# Antibody variants against a Bordetella parvulin domain

The starting design was an antibody Fv that sat with both its heavy chain (HC) and its light chain (LC) against the PpiC domain of a probable parvulin-type peptidyl-prolyl cis-trans isomerase from Bordetella pertussis.

Target sequence: KMEYKVRHILVEDEKTANDLLAQVKSNKNKFDDLAKKNSKDPGSAERGGDLGWAPATNYVQPFAEAVTKLKKGQLVDKPVQTQFGWHVIQVDD

Starting design: VH: EVTLKESGPALVKPTQTLTLTCTFSGFSLTEFLVAVGWIRQPPGKALEWLANIQLNGGKSYNPSLKNRLTISKDTSKNQVVLTMTNMDPVDTATYYCARIILAAMDVWGQGTMVTVSS VL: DIQMTQSPSSLSASVGDRVTITCLASEDIRKDLAWYQQKPGKAPKLLIYAADKLESGVPSRFSGSGSGTDYTLTISSLQPEDFATYYCQQHRRFPFTFGGGTKVEIK

Co-folded model of the target and the binder:
């Protein structure tokens, strides 16, 4: 069963998510700090957005679909909307 | 229907270790951004958050108690376990477990009263 | 740690009254605030999360507002079943912290 090491930043609005995504695209090293400063998910925010290893089935449908389309080290092209808000997602492994 | 129920001893002597079990049903152990946490309330006093365990991730502890608390889960039994060492009469409280969705405690157990006395 | 100061500590009001309870955070919590109702001998019940979002099944007479450090729970028309203690809780960052509670008594 395939597992993914995933990190994310959760924010309430799309504009903020697009701004954060653009910053991470320009420098992936910013992801951790941006998650700590901006993410509405406090559990992962303190760990730089890290959600740990899990199968894609642990995630809600839109998030899971985005994760399964990403390769190791790859960042989403666009923020992903879920019932919780807007996610900037990266698969670390 | 989501339910959680606390179980453990009603009476503990000072210095002993308290072990509480939260048995839950009606939600998946793999649900995204879901945690189970423990909150206590001394008689007539305010609520105090103790610890969280994410069903697919890490643990967080109240730093004022972190040397005394351990939280774990047993996925085969749909249980979360809290241990609290070196109990003292000031720890007398009702202990609740709760489902936590994105940091809000949306479903609570009924609570279990724990009295710490000689 | 983020300290939550809740006021008043108690109040008495009549059925039909508008009731306002306030909660002050020691730092900006960016609307990451929940309100809970607790009736005697019962577990708390979530009313409001994210400062102003009503939990499913909660009567519409309950509402939340605020931003930054200042937050308010309002009961637009107090009902007999609203006799309870109300708590705010910040959910911005660990450790999660609660206000001291507001006991609402019905005359």
């Amino acid at each position: 069963k395939m597992e993914y090491k995933v990190r994310h930043i959760l924010v309430e609005d799309e504009k903020t998510a697009n701004d954060l995504l653009a910053q991470v695209k320009s420098n992936k090293n910013k992801f951790d700090d941006l998650a700590k400063k901006n993410s509405k998910d406090p559990g992962s925010a303190e760990r730089g957005g890290d959600l740990g290893w899990a199968p894609a089935t642990n995630y809600v449908q839109p998030f899971a679909e985005a994760v399964t389309k990403l390769k190791k080290g790859q960042l989403v092209d666009k923020p992903v909307q879920t019932q919780f808000g807007w996610h900037v997602i990266q698969v670390d492994d | 229907e989501v339910t959680l129920k606390e179980s453990g001893p009603a009476l503990v002597k000072p210095t002993q270790t308290l072990t509480l079990t939260c048995t839950f049903s009606g939600f998946s152990l793999t649900e995204f951004l879901v945690a189970v946490g423990w909150i206590r309330q001394p008689p007539g006093k305010a609520l105090e958050w103790l610890a969280n365990i994410q069903l697919n991730g890490g643990k967080s502890y109240n730093p004022s108690l972190k040397n005394r608390l351990t939280i774990s889960k047993d996925t085969s039994k749909n249980q979360v376990v809290l241990t609290m060492t070196n109990m003292d009469p000031v720890d007398t409280a009702t202990y609740y477990c709760a489902r936590i969705i994105l940091a809000a405690m949306d479903v609570w157990g009924q609570g279990t009263m724990v009295t710490v006395s000689s | 740690d983020i300290q939550m100061t809740q006021s008043p500590s108690s109040l008495s009001a009549s059925v039909g009254d508008r009731v306002t309870i306030t909660c002050l955070a020691s730092e900006d919590i960016r609307k990451d605030l929940a309100w809970y109702q607790q009736k005697p001998g019962k577990a708390p019940k979530l009313l409001i999360y994210a400062a102003d979002k009503l939990e499913s099944g909660v009567p519409s007479r309950f509402s939340g507002s605020g931003s930054g450090t200042d937050y308010t729970l309002t009961i637009s028309s107090l009902q007999p079943e609203d006799f309870a203690t109300y708590y705010c809780q910040q959910h911005r960052r660990f450790p999660f912290t609660f206000g001291g509670g507001t006991k609402v008594e019905i005359k």

Numbering here is sequential along each chain. HC Phe32 lay among target Tyr59, Val60, Phe63, Phe84 and His87, with HC Leu33 and HC Leu102 also leaning on target Phe84. LC Phe94 and LC Phe96 covered target Pro42, while LC Asp32 and LC Lys53 formed salt bridges with target Lys40 and Glu12, respectively.

All the structures and binding effects were computed, and only experiments could confirm them. Each round made one change to the parent, meaning the best design up to that point.

## 1. LC p.Arg93Tyr

For the LC p.Arg93Tyr variant, predicted binding to the target deteriorated. The arginine, in CDR-L3, had only grazed target Pro42, and the tyrosine found no lasting partner. The salt bridge from LC Lys53 to target Glu12 also disappeared, but these contacts offered no firm explanation.

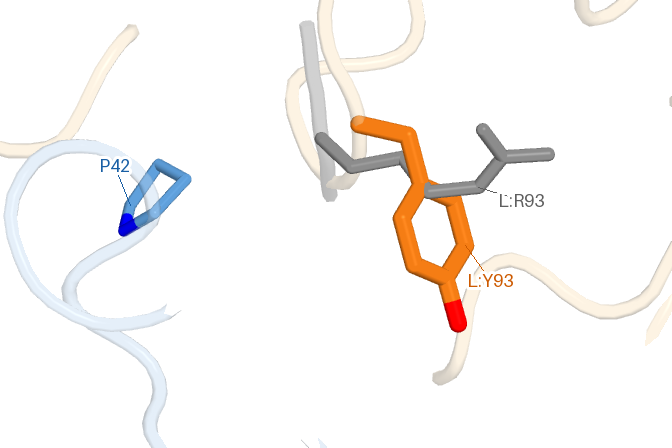
LC p.Arg93Tyr beside target Pro42, with the old side chain in gray, the new one in orange and the target in blue. Dashes in these pictures mark polar contacts in a single prediction; a bond that most other predictions lack is treated as absent in the text.

## 2. LC p.Phe94Asn

With LC p.Phe94Asn, the binder was predicted to grip the target worse. This CDR-L3 phenylalanine had rested on target Pro42, Gly43 and Glu46, whereas asparagine made no persistent contact. A small polar amide was probably a poor substitute for a ring spread over that loop.

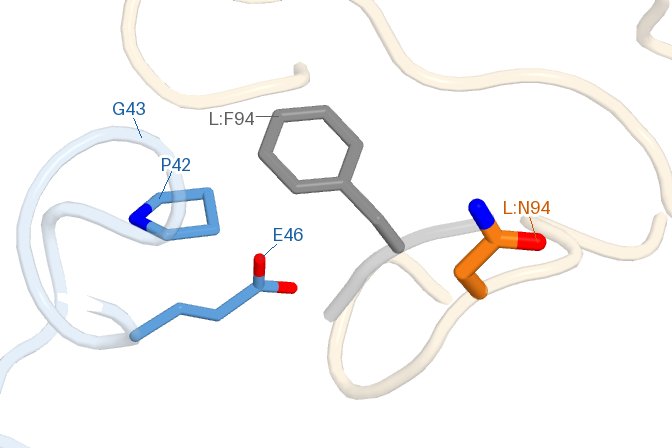
LC p.Phe94Asn with target Pro42, Gly43 and Glu46.

## 3. HC p.Phe32Tyr

With HC p.Phe32Tyr in place, the target was engaged less well in the model than by the parent. This CDR-H1 residue kept its backbone hydrogen bond to target Asn58, but its ring traded target Val60 and Phe84 for His8 and Leu51. The LC Lys53 salt bridge was lost too. The added hydroxyl may have fitted poorly in a largely hydrophobic pocket, displacing the ring.

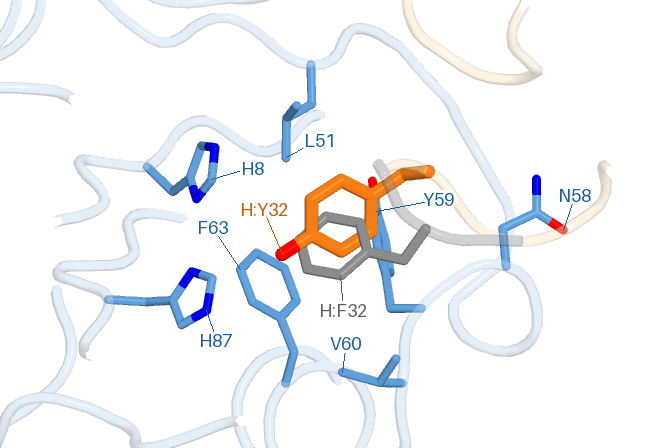
HC p.Phe32Tyr among target His8, Leu51, Asn58, Tyr59, Val60, Phe63 and His87.

## 4. LC p.Asp32Trp

With LC p.Asp32Trp, the computed association with the target deteriorated sharply. The aspartate in CDR-L1 had paired with target Lys40, and the tryptophan variant could not be placed reliably on the target. Lost charge and added bulk were both plausible causes.

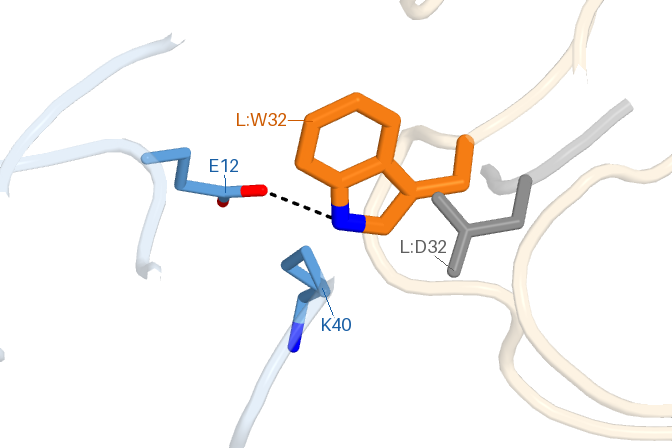
LC p.Asp32Trp with target Glu12 and Lys40.

## 5. HC p.Leu33Arg

Introducing HC p.Leu33Arg greatly decreased the binder's predicted affinity. The leucine, in CDR-H1, had nestled against target Asp41 and Phe84; with arginine, the complex was too uncertain to read. Despite the nearby target aspartate, a long charged side chain probably did not suit this close packing. The starting design remained the parent.

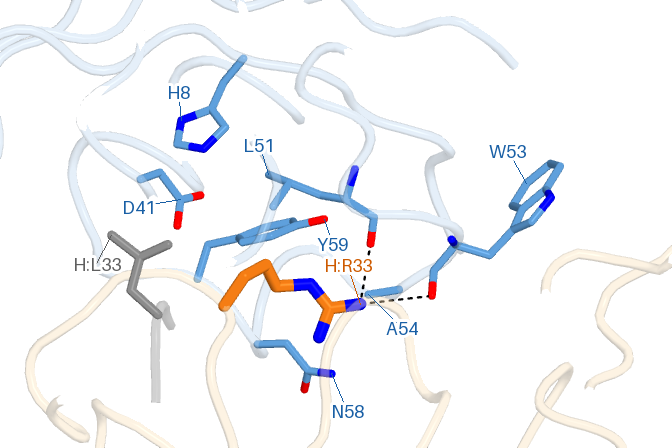
HC p.Leu33Arg with target residues including His8, Asp41, Leu51 and Tyr59.

## 6. HC p.Gly58Phe

For the HC p.Gly58Phe variant, predicted binding improved. Glycine at this CDR-H2 position had hardly reached target Arg47, while phenylalanine lay against both target Arg47 and Asp50. The ring probably helped by covering surface that glycine had left open. This variant became the parent.

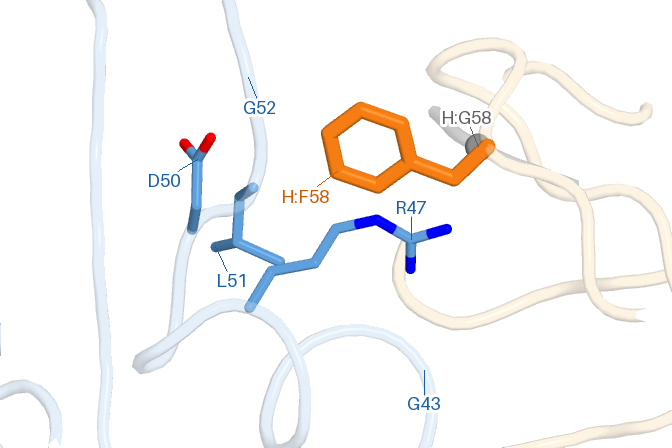
HC p.Gly58Phe near target Gly43, Arg47, Asp50, Leu51 and Gly52.

## 7. HC p.Glu31Asp

With HC p.Glu31Asp, the binder was expected to grip the target about the same. Both acids, in CDR-H1, merely brushed target Asn58. The LC Lys53 salt bridge and a hydrogen bond from LC Arg30 to target Asn38 dropped out, suggesting that neither was essential. The change was not kept.

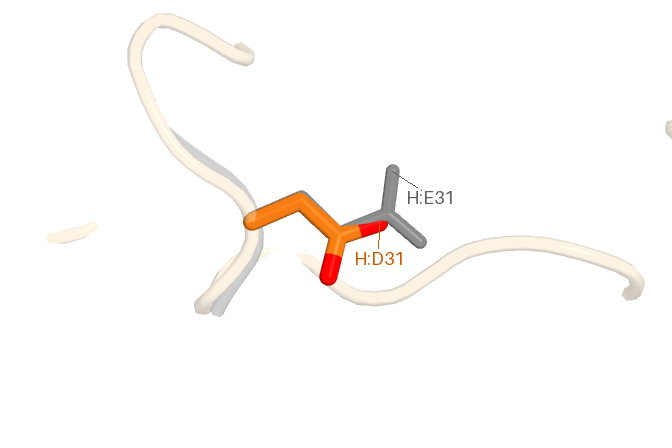
HC p.Glu31Asp, with no target residue near enough to be drawn.

## 8. HC p.Ala103Gly

With HC p.Ala103Gly in place, modelled engagement of the target was better than the parent's. Yet the CDR-H3 alanine had rested on target Pro42, which glycine scarcely touched, and the LC Lys53 salt bridge was lost. The contacts did not explain the gain, though glycine may have let the loop settle more comfortably. The change was carried forward.

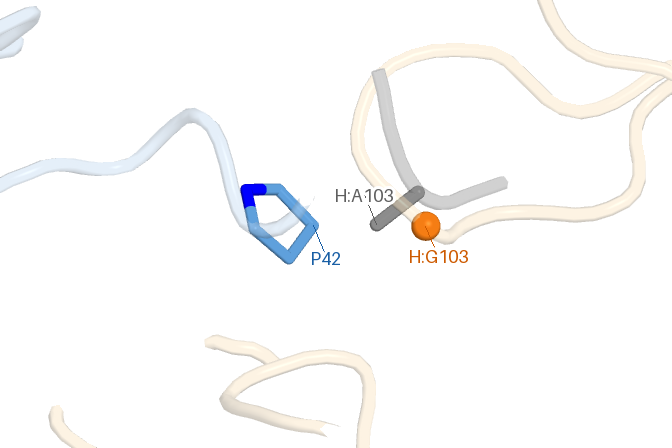
HC p.Ala103Gly beside target Pro42.

## 9. LC p.Lys53Tyr

With LC p.Lys53Tyr, the computed association seemed to hold. In this parent the CDR-L2 lysine made only glancing contact with target Glu12, and tyrosine did likewise. There was apparently little left to lose here, and the lysine stayed.

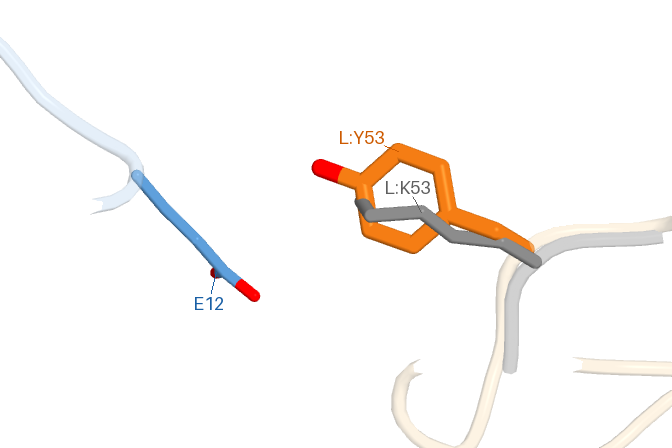
LC p.Lys53Tyr beside target Glu12.

## 10. LC p.Phe94Trp

Introducing LC p.Phe94Trp decreased the predicted affinity. Phenylalanine had covered target Pro42 and Gly43, but tryptophan retained only Gly43. Since asparagine had also fared worse, the position seemed to need a ring of the size and shape to lie against the proline.

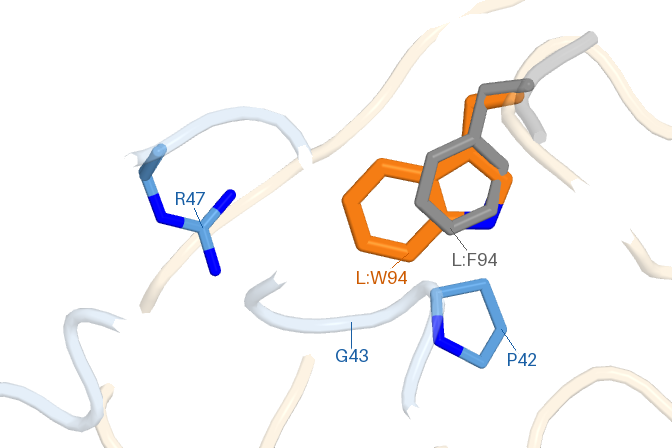
LC p.Phe94Trp with target Pro42, Gly43 and Arg47.

## 11. HC p.Phe58Glu

For the HC p.Phe58Glu variant, binding was predicted to deteriorate. Glutamate stayed against target Arg47 and even formed a salt bridge with it, but gave up the contact with target Asp50. The ion pair apparently could not replace the ring's broad packing, and the nearby target aspartate may have repelled the new acid.

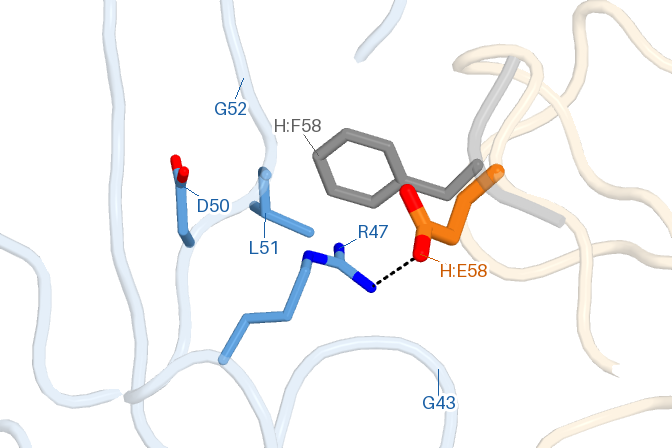
HC p.Phe58Glu near target Gly43, Arg47, Asp50, Leu51 and Gly52.

## 12. LC p.Arg92Gln

With LC p.Arg92Gln, the binder's modelled grip was about the same. The CDR-L3 arginine had donated hydrogen bonds to the backbone of target Lys36, Lys37 and Ser39, whereas glutamine just skimmed target Pro42. Those bonds may have been worth little because water could satisfy the same groups. The parent kept its arginine.

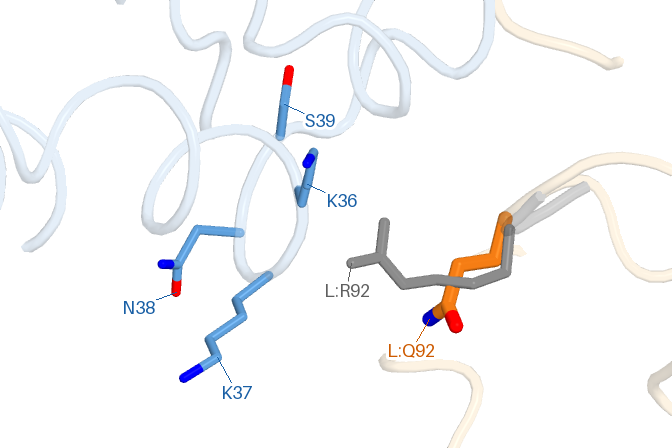
LC p.Arg92Gln with target Lys36, Lys37, Asn38 and Ser39.

## 13. HC p.Phe58Lys

With HC p.Phe58Lys in place, predicted engagement fell below the parent's. Lysine still lay along target Arg47, but brought like charges together and did not keep the contact with target Asp50. HC Gln54 also came away from target Gly43. With either charge faring worse, the ring's packing looked like the useful feature.

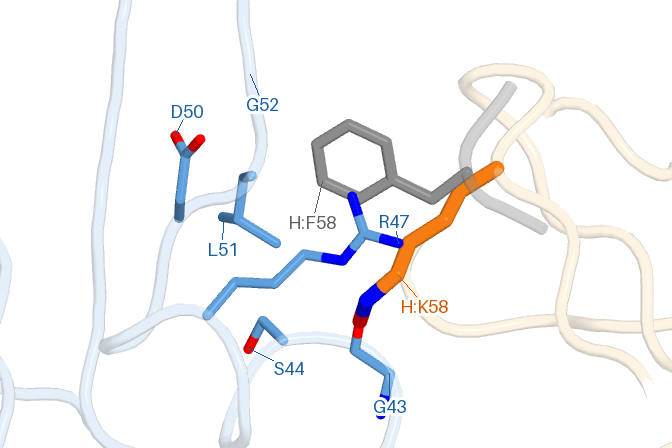
HC p.Phe58Lys with target residues including Gly43, Arg47 and Asp50.

## 14. LC p.Asp32Lys

With LC p.Asp32Lys, the modelled association deteriorated severely. The new lysine touched target Lys40, but the salt bridge was gone, as were the hydrogen bonds from the LC Arg30 backbone to target Lys40 and from LC Arg92 to the backbone of target Lys36. Together with the tryptophan result, this suggested that the aspartate anchored this side of the interface.

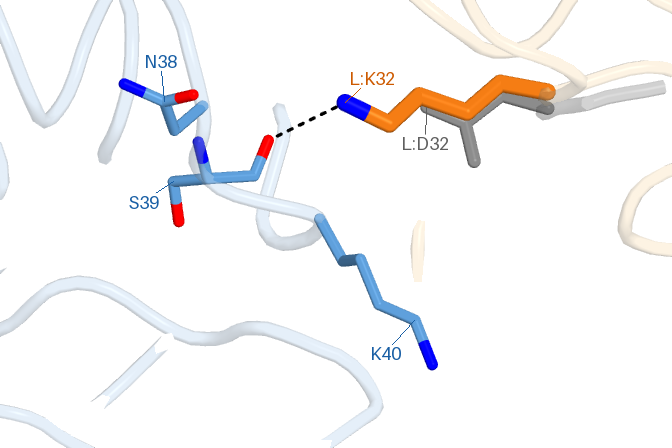
LC p.Asp32Lys with target Asn38, Ser39 and Lys40.

## 15. HC p.Leu55Trp

Introducing HC p.Leu55Trp increased the predicted affinity. The CDR-H2 leucine had leaned on target Asn58 alone, while tryptophan extended to target Leu51 and Tyr59 as well. HC Phe32 also gained contact with target Leu51. The broad indole probably filled out the edge of the hydrophobic patch, and this variant became the parent.

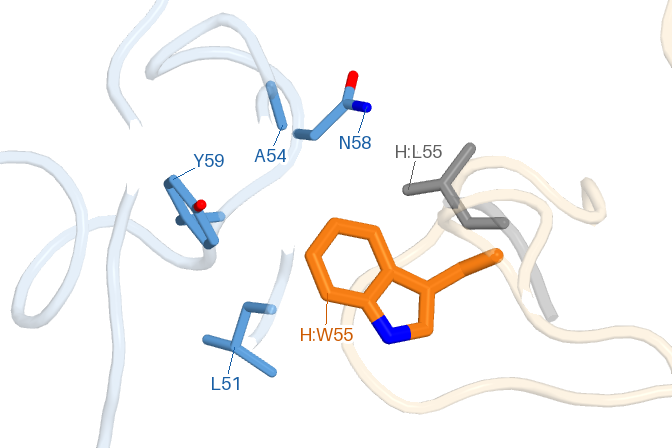
HC p.Leu55Trp with target Leu51, Ala54, Asn58 and Tyr59.

## 16. HC p.Thr30Ala

For the HC p.Thr30Ala variant, predicted binding persisted essentially unchanged. Threonine and alanine alike sat at the fringe of the interface in CDR-H1, hardly meeting target Asn58. The hydroxyl seemed dispensable, and the change was not adopted.

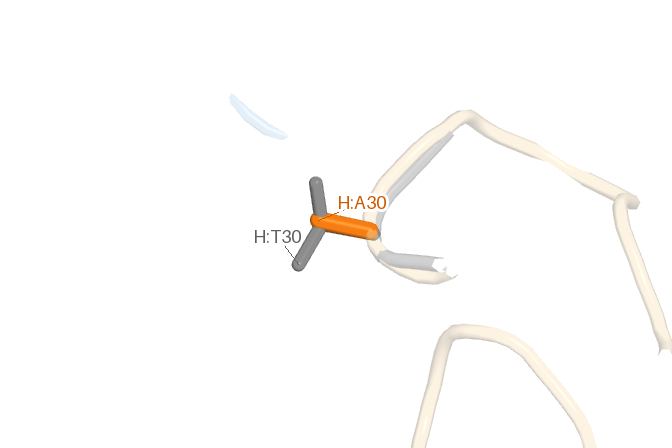
HC p.Thr30Ala, with no target residue within drawing distance.

## 17. LC p.Arg93Phe

With LC p.Arg93Phe, the binder was computed to grip about as well as before. Either side chain only grazed target Glu46, and the parent stood. Tyrosine had fared worse here, though in a different parent, and the sparse contacts did not account for the difference.

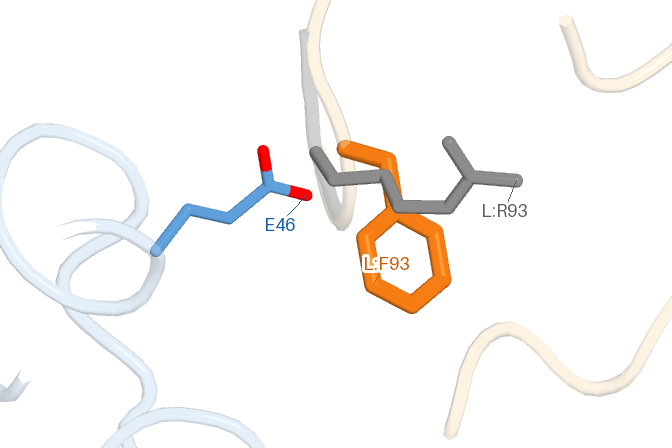
LC p.Arg93Phe beside target Glu46.

## 18. HC p.Thr30Val

With HC p.Thr30Val in place, the target was engaged about as well in the model as by the parent. Valine, similar in shape to threonine but nonpolar, made the same faint contact with target Asn58. As with alanine, the position seemed tolerant, and threonine stayed.

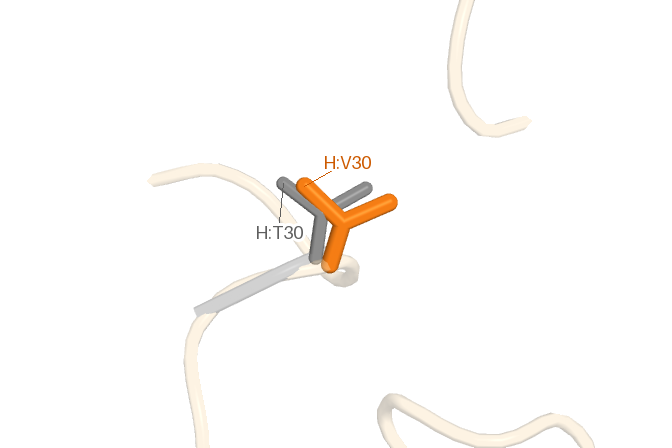
HC p.Thr30Val, with no target residue close enough to show.

## The resulting design and what the target favors

The best design overall was the variant from round 15, combining HC p.Leu55Trp + p.Gly58Phe + p.Ala103Gly with the starting LC. Its predicted binding was far better than that of the starting design, and its interface was modelled with confidence.

Final design: VH: EVTLKESGPALVKPTQTLTLTCTFSGFSLTEFLVAVGWIRQPPGKALEWLANIQWNGFKSYNPSLKNRLTISKDTSKNQVVLTMTNMDPVDTATYYCARIILGAMDVWGQGTMVTVSS VL: DIQMTQSPSSLSASVGDRVTITCLASEDIRKDLAWYQQKPGKAPKLLIYAADKLESGVPSRFSGSGSGTDYTLTISSLQPEDFATYYCQQHRRFPFTFGGGTKVEIK

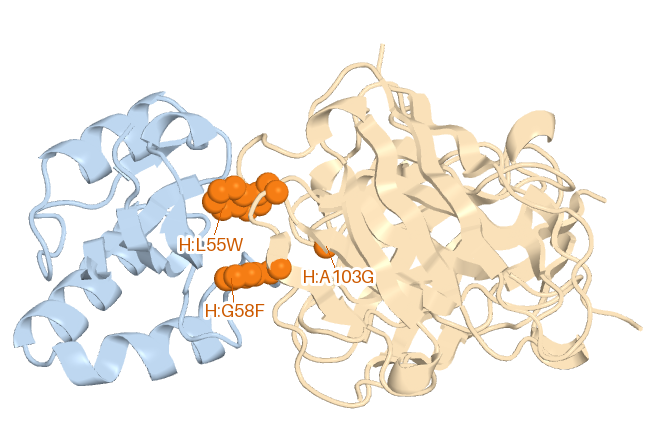
The whole final complex, with the target in pale blue, the binder in pale orange and the side chains that differ from the start as orange spheres.

The predictions favored a hydrophobic center. Phenylalanine at HC 32 sat among target Leu51, Tyr59, Val60, Phe63, Phe84 and His87, with leucine at HC 33 against target Phe84. HC Ile101 and HC Leu102 joined in there, although neither was varied. Beside this center, the predictions preferred broad aromatics in CDR-H2: tryptophan at HC 55 over target Leu51, Asn58 and Tyr59, and phenylalanine at HC 58, which ended up against target Arg47 and Leu51. They also preferred glycine to alanine at HC 103, for reasons the contacts left open.

On the light chain, they favored aspartate at LC 32, paired with target Lys40, and phenylalanine at LC 94. In the final model that ring lay on target Gly43, while LC Phe96 covered target Pro42. HC 30, HC 31, LC 53 and LC 92 tolerated the replacements tried, without gain, and LC 93 gave mixed results.

The changes to avoid most, by these predictions, were tryptophan or lysine at LC 32 and arginine at HC 33. Also disfavored were a hydroxyl on the HC 32 ring, either charge at HC 58, and a small polar residue or a larger ring at LC 94. Above all, the predictions favored well-fitted aromatic and aliphatic packing, together with an acid facing target Lys40.